Substitutions in a minibinder against a Flavobacteriaceae endo/excinuclease domain protein

The target was the endo/excinuclease amino terminal domain protein from Flavobacteriaceae.

Target sequence: MTKWYVYIMASKFDGILYIGYTNDLDSRVLEHKHKVNPKSFSARYNCDKLVYFEELEDESLASTRERQMKKWKREWKINLIEEMNPSWTELSLNWNLDIGKSRLFRK

Starting binder sequence: MKKDRIQKLEAEKEGDYYILSIYNIKDGKKMLLKKIKLTEEELRREVKTIREQVERNPKWEFVYEGKLKIN

Computed backbone of the complex, before any changes:
């Protein structure tokens, strides 16, 4: 079954944040890293590091969650990231698929 | 002083490289966040960076276990 994700890209530790949702997190992160759309916010601000993601059951839930998170104060976004990723470690390179299954970063 | 969560780094030497494993420990459960193959210089930089970032957050404790001393 198709899984959906809400995720946060960052330019650096405590840097500029980009929030999105997708049904193919690996491909979307690679698109951000390669700046496939150079006029996008993430490309302009070099938000190429995956620092947070959570899995959701369907697109409607992911879209709703993403809209909610985009409205949050920056501090709330940072608190969400640091709830499970205090070092802002890049989560995508050498990615073990079990990280998504571990539920550690799911709320 | 009491911390709810631990980010634990373990480093093992493998040939000319190190394998850094980054774990989150919460409620006694140890969960792998990331595993990275690094040179010695990269490991020193990464562990120091992670320590500094984690220690800024009062909810987290940083732990490093590896024979390569990093200070």

All structures and outcomes described here were predicted by a model, and none was measured experimentally.

In round 1, the binder substitutions R5→D in the first strand and Q53→E in the helix reduced predicted binding. R5 had formed a salt bridge with target E83, and Q53 had rested against target F13 and S87. The variant could not be placed reliably on the target. An aspartate facing E83 would plausibly turn attraction into repulsion, although the two substitutions were not tested separately.

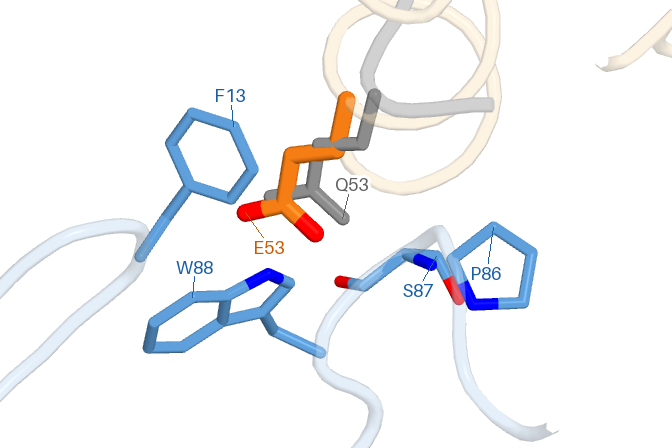
Q53→E, with the old side chain in gray, the new one in orange and target F13, P86, S87 and W88 in blue. Here and below, any dashes link polar atoms that lie close in one sampled model; the text goes by what most predictions agree on, which may be fewer bonds.

Round 2 paired K34→Q in the third strand with W60→F in a loop, and ranked lower than the starting design. K34 had touched target T89 and E90 and hydrogen-bonded to the E90 backbone. W60 had lain against target M84 and P86 and bonded to the E82 backbone, which phenylalanine, lacking the indole NH, cannot do. No dependable binding mode emerged.

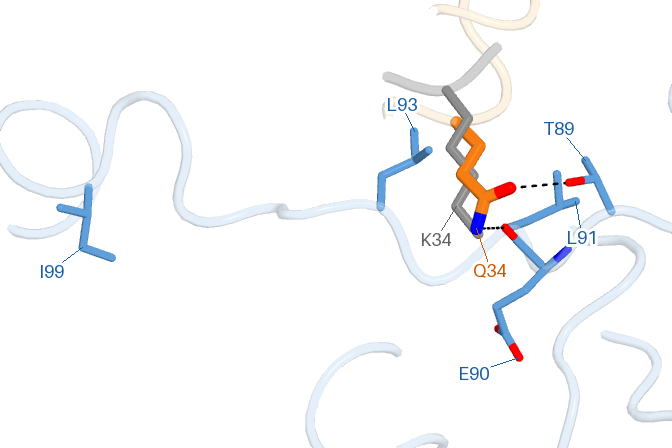
K34→Q beside target T89, E90, L91, L93 and I99.

Q7→L and M31→T, in round 3, gave a poorer predicted binder. Q7, on the first strand, had contacted target P86 and hydrogen-bonded to S87, while M31, on the third, had reached target L104. Leucine has no polar group and threonine has less reach, so either contact may have suffered, but the modelled complex was too uncertain to tell.

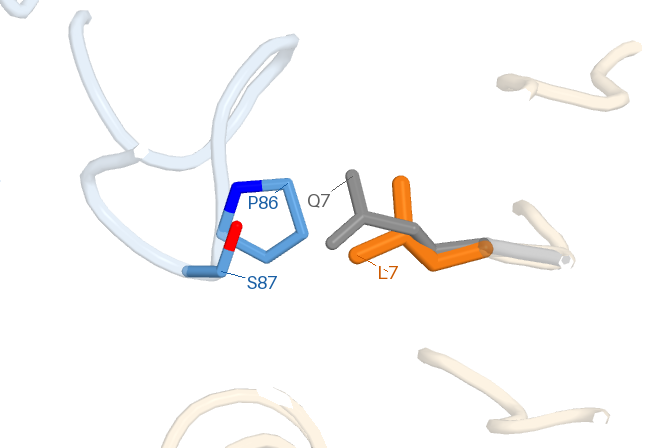
Q7→L near target P86 and S87, with the variant overlaid on the earlier design's pose.

In round 4, the predicted effect of N24→Q with M31→Q was negative. N24, on the second strand, had hydrogen-bonded to the backbone of target M84. An extra methylene could have misaligned that amide, and glutamine at 31 offered target L104 a more polar neighbour. The variant's position on the target was unresolved.

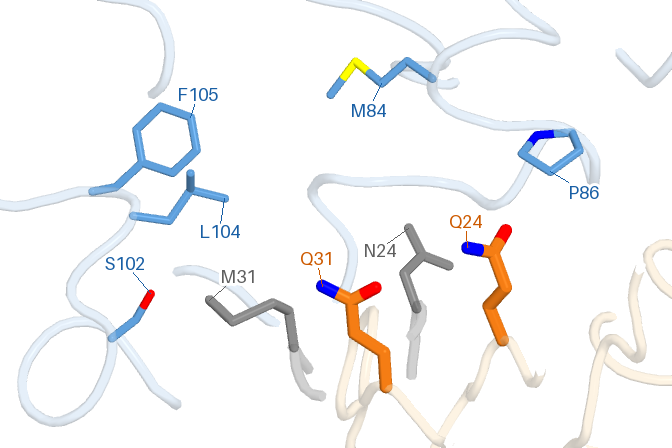
N24→Q and M31→Q with target M84, P86, S102, L104 and F105.

Round 5 introduced L33→Y and K34→A in the third strand and ranked lower, leaving the starting sequence as the best design so far. L33 had made a hydrophobic contact with target L91. Tyrosine may have been too bulky there, and alanine removed the long side chain that had reached target T89 and E90. No reliable complex was available to check either idea.

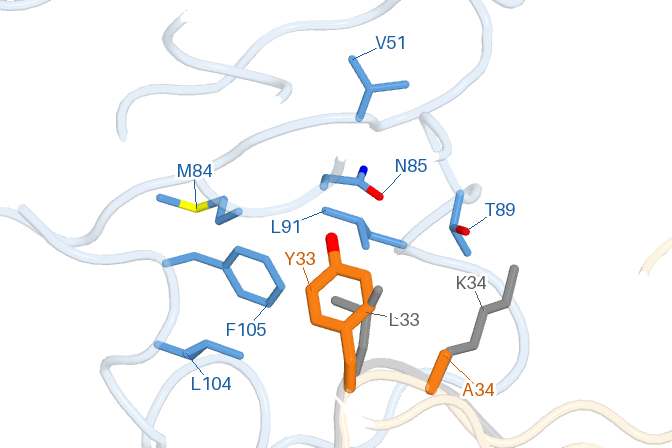
L33→Y and K34→A overlaid on the earlier design's pose, with target V51, M84, N85, T89, L91, L104 and F105.

With K34→L and Q53→N in round 6, predicted binding was greatly improved. Position 34 gave up its contacts with target T89 and E90 and instead lay against L93, leucine on leucine. N53 kept the contacts with target F13 and S87 and added a hydrogen bond to the S87 backbone, suggesting that the shorter amide suited the spacing. Either change could have driven the gain, and both were carried forward.

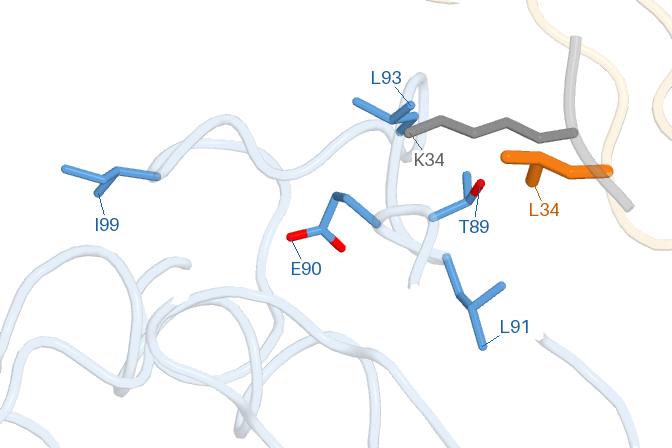
K34→L among target T89, E90, L91, L93 and I99.

Round 7 applied L33→A and L34→M, and the variant ranked far lower than the best design so far. In that design L33 nestled against target M84, N85 and L91, whereas alanine made no lasting contact. M34 met target T89 and L91 in place of L93. Farther away, binder V54 lost target P86 and binder W60 lost its bond to the E82 backbone, suggesting that the change in strand packing affected the wider interface.

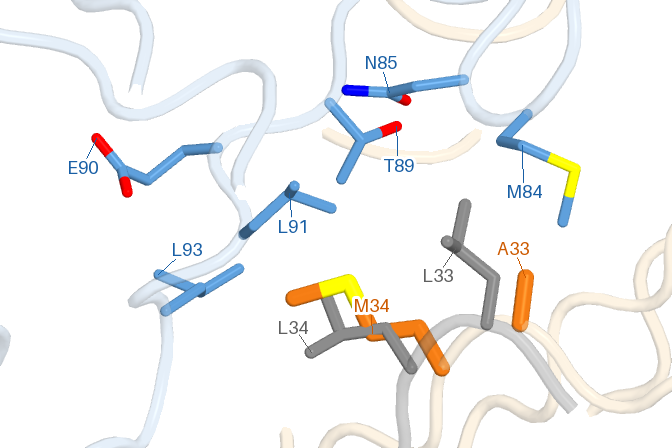
L33→A and L34→M with target M84, N85, T89, E90, L91 and L93.

Q7→I and L34→G, in round 8, produced a much poorer predicted binder, for which no trustworthy placement was found. The isoleucine side chain could not hydrogen-bond to target S87, and glycine left nothing to cover target L93. Glycine also tends to destabilize β-strands, so the binder's own fold may have been affected.

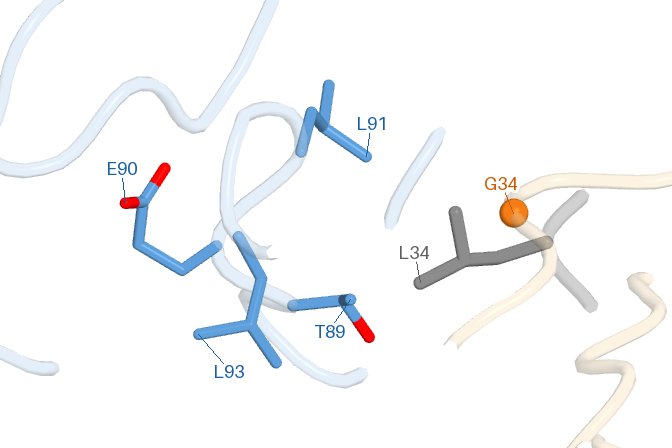
L34→G beside target T89, E90, L91 and L93.

In round 9, N24→E and K37→E had a strongly negative predicted effect. N24 had bonded to the backbone of target M84, while K37, on the third strand, had no persistent partner. The variant's binding mode was uncertain. Glutamate cannot donate a hydrogen bond as asparagine can, and the added negative charge may have been unfavorable against a target segment bearing E82, E83 and E90.

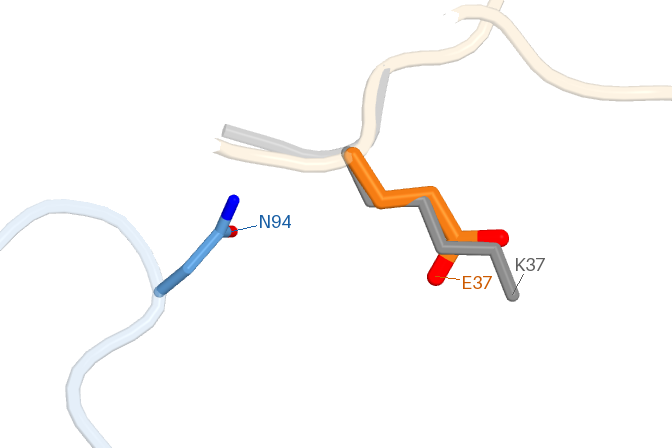
K37→E near target N94, with the variant overlaid on the earlier design's pose.

Round 10 combined Q7→E with I50→T in the helix, and predicted binding was sharply reduced. The contacts did not explain this. E7 still touched target P86 and bonded to S87, T50 still met S87, and binder L34 gained a contact with target T89. One possibility was the cost of shielding a new charge and a new hydroxyl from water.

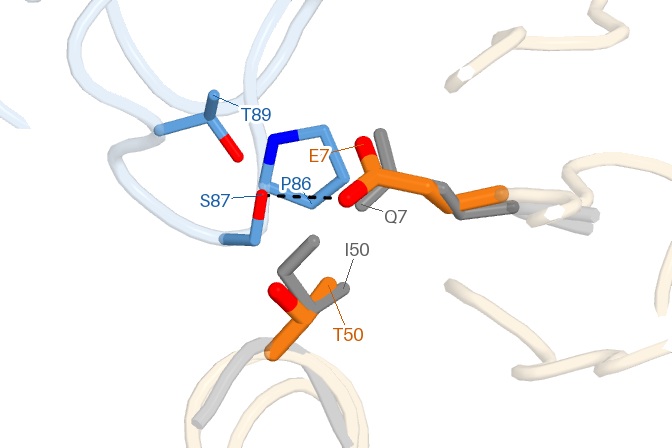
Q7→E and I50→T with target P86, S87 and T89.

The round 11 variant, carrying L33→I and the helix substitution E46→R, ranked lower. I33 only grazed target M84 and L91 and no longer reached N85, suggesting that shape mattered here as well as hydrophobicity. R46 brushed target L93, where E46 had made no consistent contact. Elsewhere, binder K26 lost its hydrogen bond to the backbone of target E83.

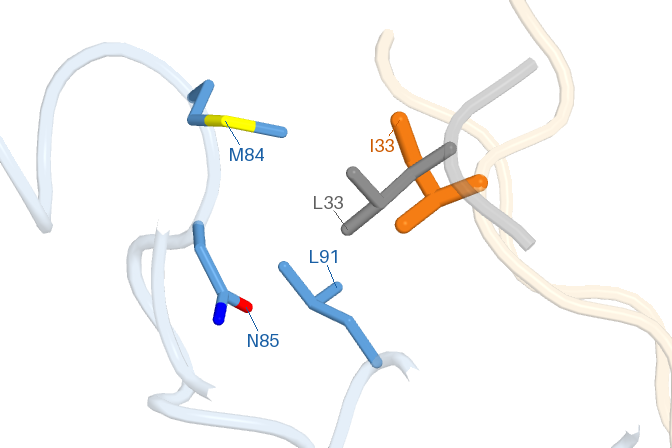
L33→I facing target M84, N85 and L91.

Round 12 brought together I36→G in the third strand and W60→F, giving a far poorer predicted binder. Glycine removed the side chain that had leaned on target L93, and phenylalanine removed the donor to the target's E82 backbone while offering P86 a smaller ring. The complex was poorly defined. As in round 2, W60→F came with another substitution, so its own cost remained unknown.

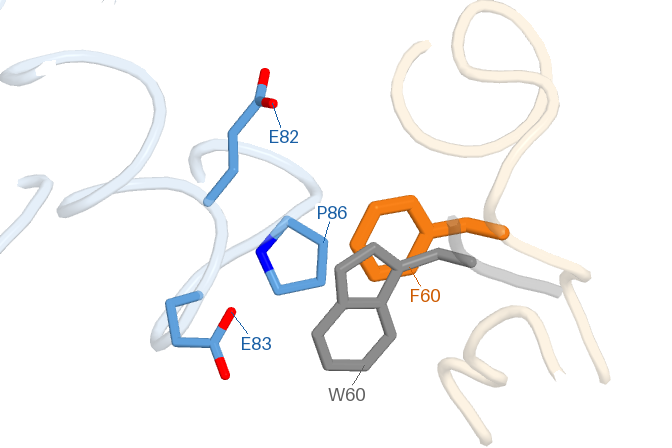
W60→F beside target E82, E83 and P86.

In round 13, K48→R and E55→N, both in the helix, improved predicted binding and were retained. Neither position engaged the target steadily before or after, and binder V54 lost its contact with target P86, so the interface offered no explanation. An effect on the helix itself, or the removal of a negative charge from a binder facing an acidic site, may have contributed.

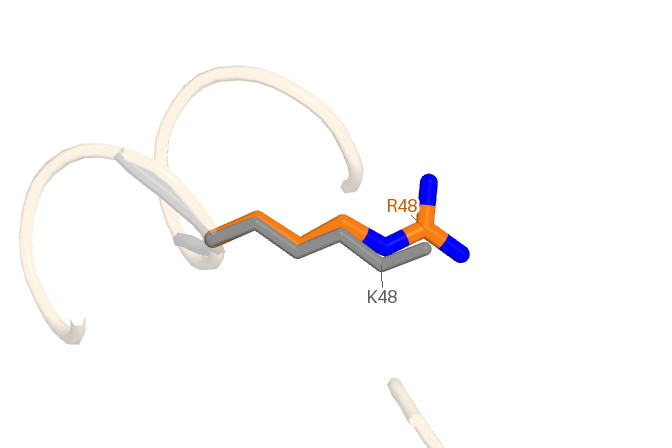
K48→R, with no target residue close enough to be drawn.

Round 14 added I36→V and the loop substitution N57→R, and ranked higher, becoming the best design so far. N57 had hydrogen-bonded to target E82, whereas R57 formed a salt bridge with it and lay along both E82 and F13. Arginine plausibly suited this spot because it combines a positive tip with a long surface for packing. V36 kept target L93 and also met N94, while binder L34 lost contact with both. The gain could not be assigned to either substitution alone.

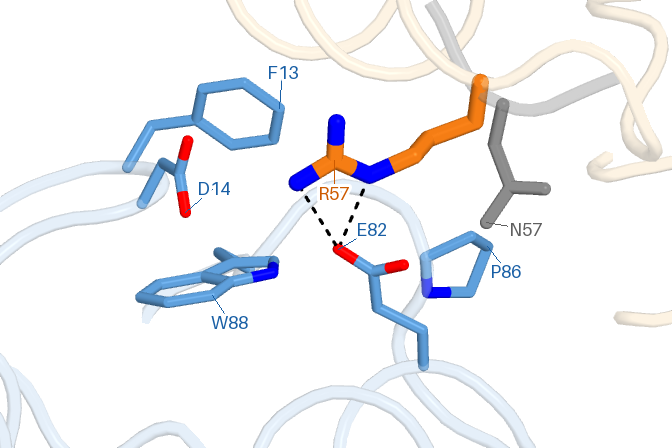
N57→R among target F13, D14, E82, P86 and W88.

After Q7→M and N24→I in round 15, predicted binding was essentially unchanged, and the pair was not kept. The hydrogen bonds to target S87 and the M84 backbone gave way to packing, with M7 against P86 and S87 and I24 against M84 and P86. Binder L33 lost its contact with M84. The new nonpolar contacts may have offset these losses, and the two polar side chains were evidently replaceable in this combination.

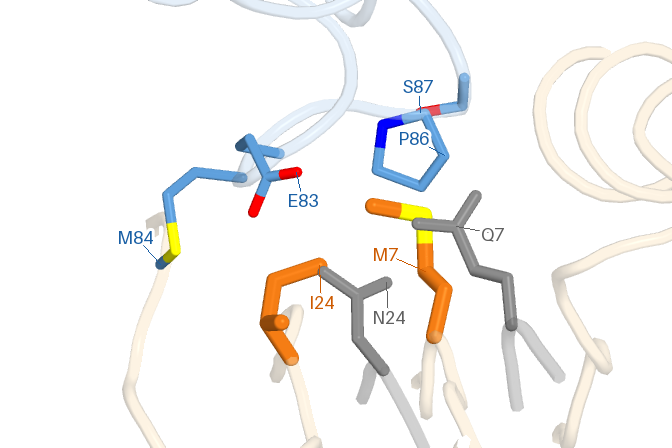
Q7→M and N24→I with target E83, M84, P86 and S87.

In round 16, L33→F and V36→Y had a negative predicted effect. F33 retained target M84 and L91 and added N85. Y36 retained target L93 and N94, reached T89 and hydrogen-bonded to the E90 backbone, and binder L34 also picked up T89. These broader contacts did not account for the result, although the aromatic rings may have crowded the strand against the target.

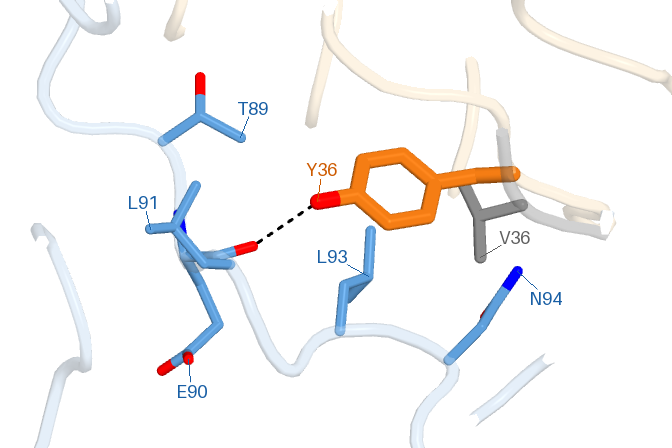
V36→Y beside target T89, E90, L91, L93 and N94.

Round 17 tested K26→M in the second strand with N53→S, and the variant ranked far lower. K26 had held target E83 through a salt bridge and a hydrogen bond to its backbone, neither of which a methionine side chain can supply. Serine was perhaps too short to reproduce the contacts of N53 with target F13 and S87. The prediction did not settle on a bound arrangement.

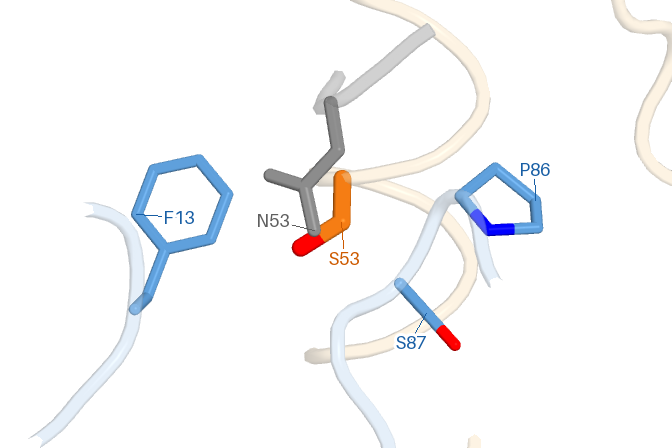
N53→S near target F13, P86 and S87.

K26→R and K35→R, in round 18, left predicted binding about the same and were not adopted. R26 preserved the salt bridge with target E83, though not the bond to its backbone, suggesting that charge was the more useful feature. Position 35, on the third strand, bonded to target N94 through its own backbone, an interaction that survived the change of side chain.

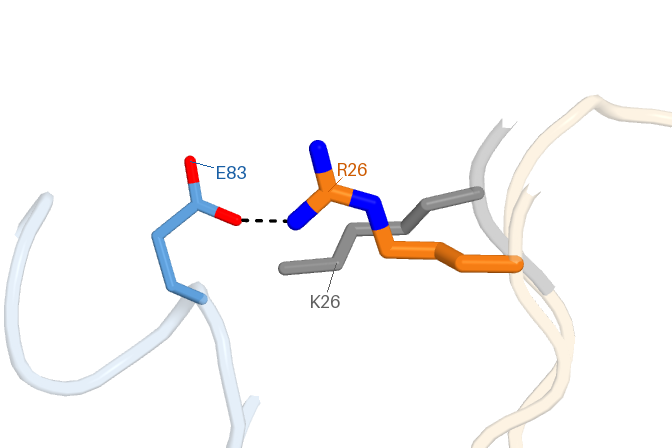
K26→R facing target E83.

The best design overall was that of round 14, which ranked far higher than the starting design and had a confidently predicted interface. It carried K34→L, I36→V, K48→R, Q53→N, E55→N and N57→R.

Final binder sequence: MKKDRIQKLEAEKEGDYYILSIYNIKDGKKMLLLKVKLTEEELRREVRTIRENVNRRPKWEFVYEGKLKIN

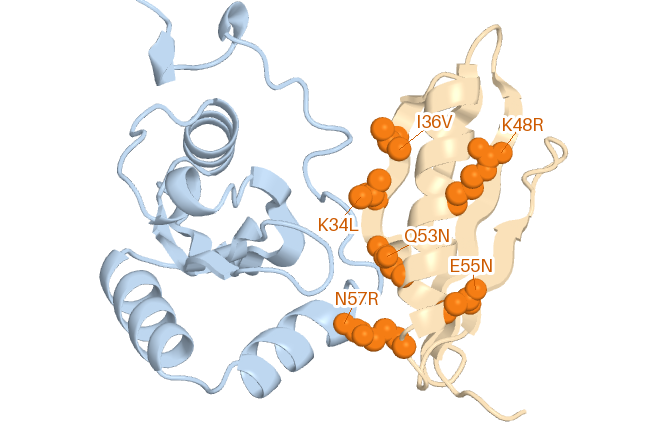
The final complex, with the target in pale blue, the binder in pale orange and the side chains that differ from the start as orange spheres.

Taken together, the predictions favored a binder that followed the target from E82 to N94 and also covered F13, although every preference was inferred from paired substitutions. At the acidic end of this stretch they favored positive side chains, with binder R5 and a lysine or arginine at 26 facing target E83, and binder R57 facing E82. In the middle, binder N53 bonded to the backbone of target S87, I50 and V54 flanked that serine, W60 covered target P86, and N53, R56 and R57 gathered around target F13. Binder positions 7 and 24 accepted either the hydrogen-bonding pair of glutamine and asparagine or the nonpolar pair of methionine and isoleucine.

Along the third strand, the predictions favored moderately sized aliphatic residues. In the final complex binder L33 sat against target M84 and L91, L34 against L91, and V36 against L93 and N94, with the backbone of binder residue 35 bonded to N94. Every variant that replaced L33, whether with a smaller, β-branched or aromatic residue, ranked lower. The predictions also argued against new acidic residues in or near the interface, glycine or aromatic residues at the third-strand positions tested, loss of the positive charges facing E83, and phenylalanine in place of W60.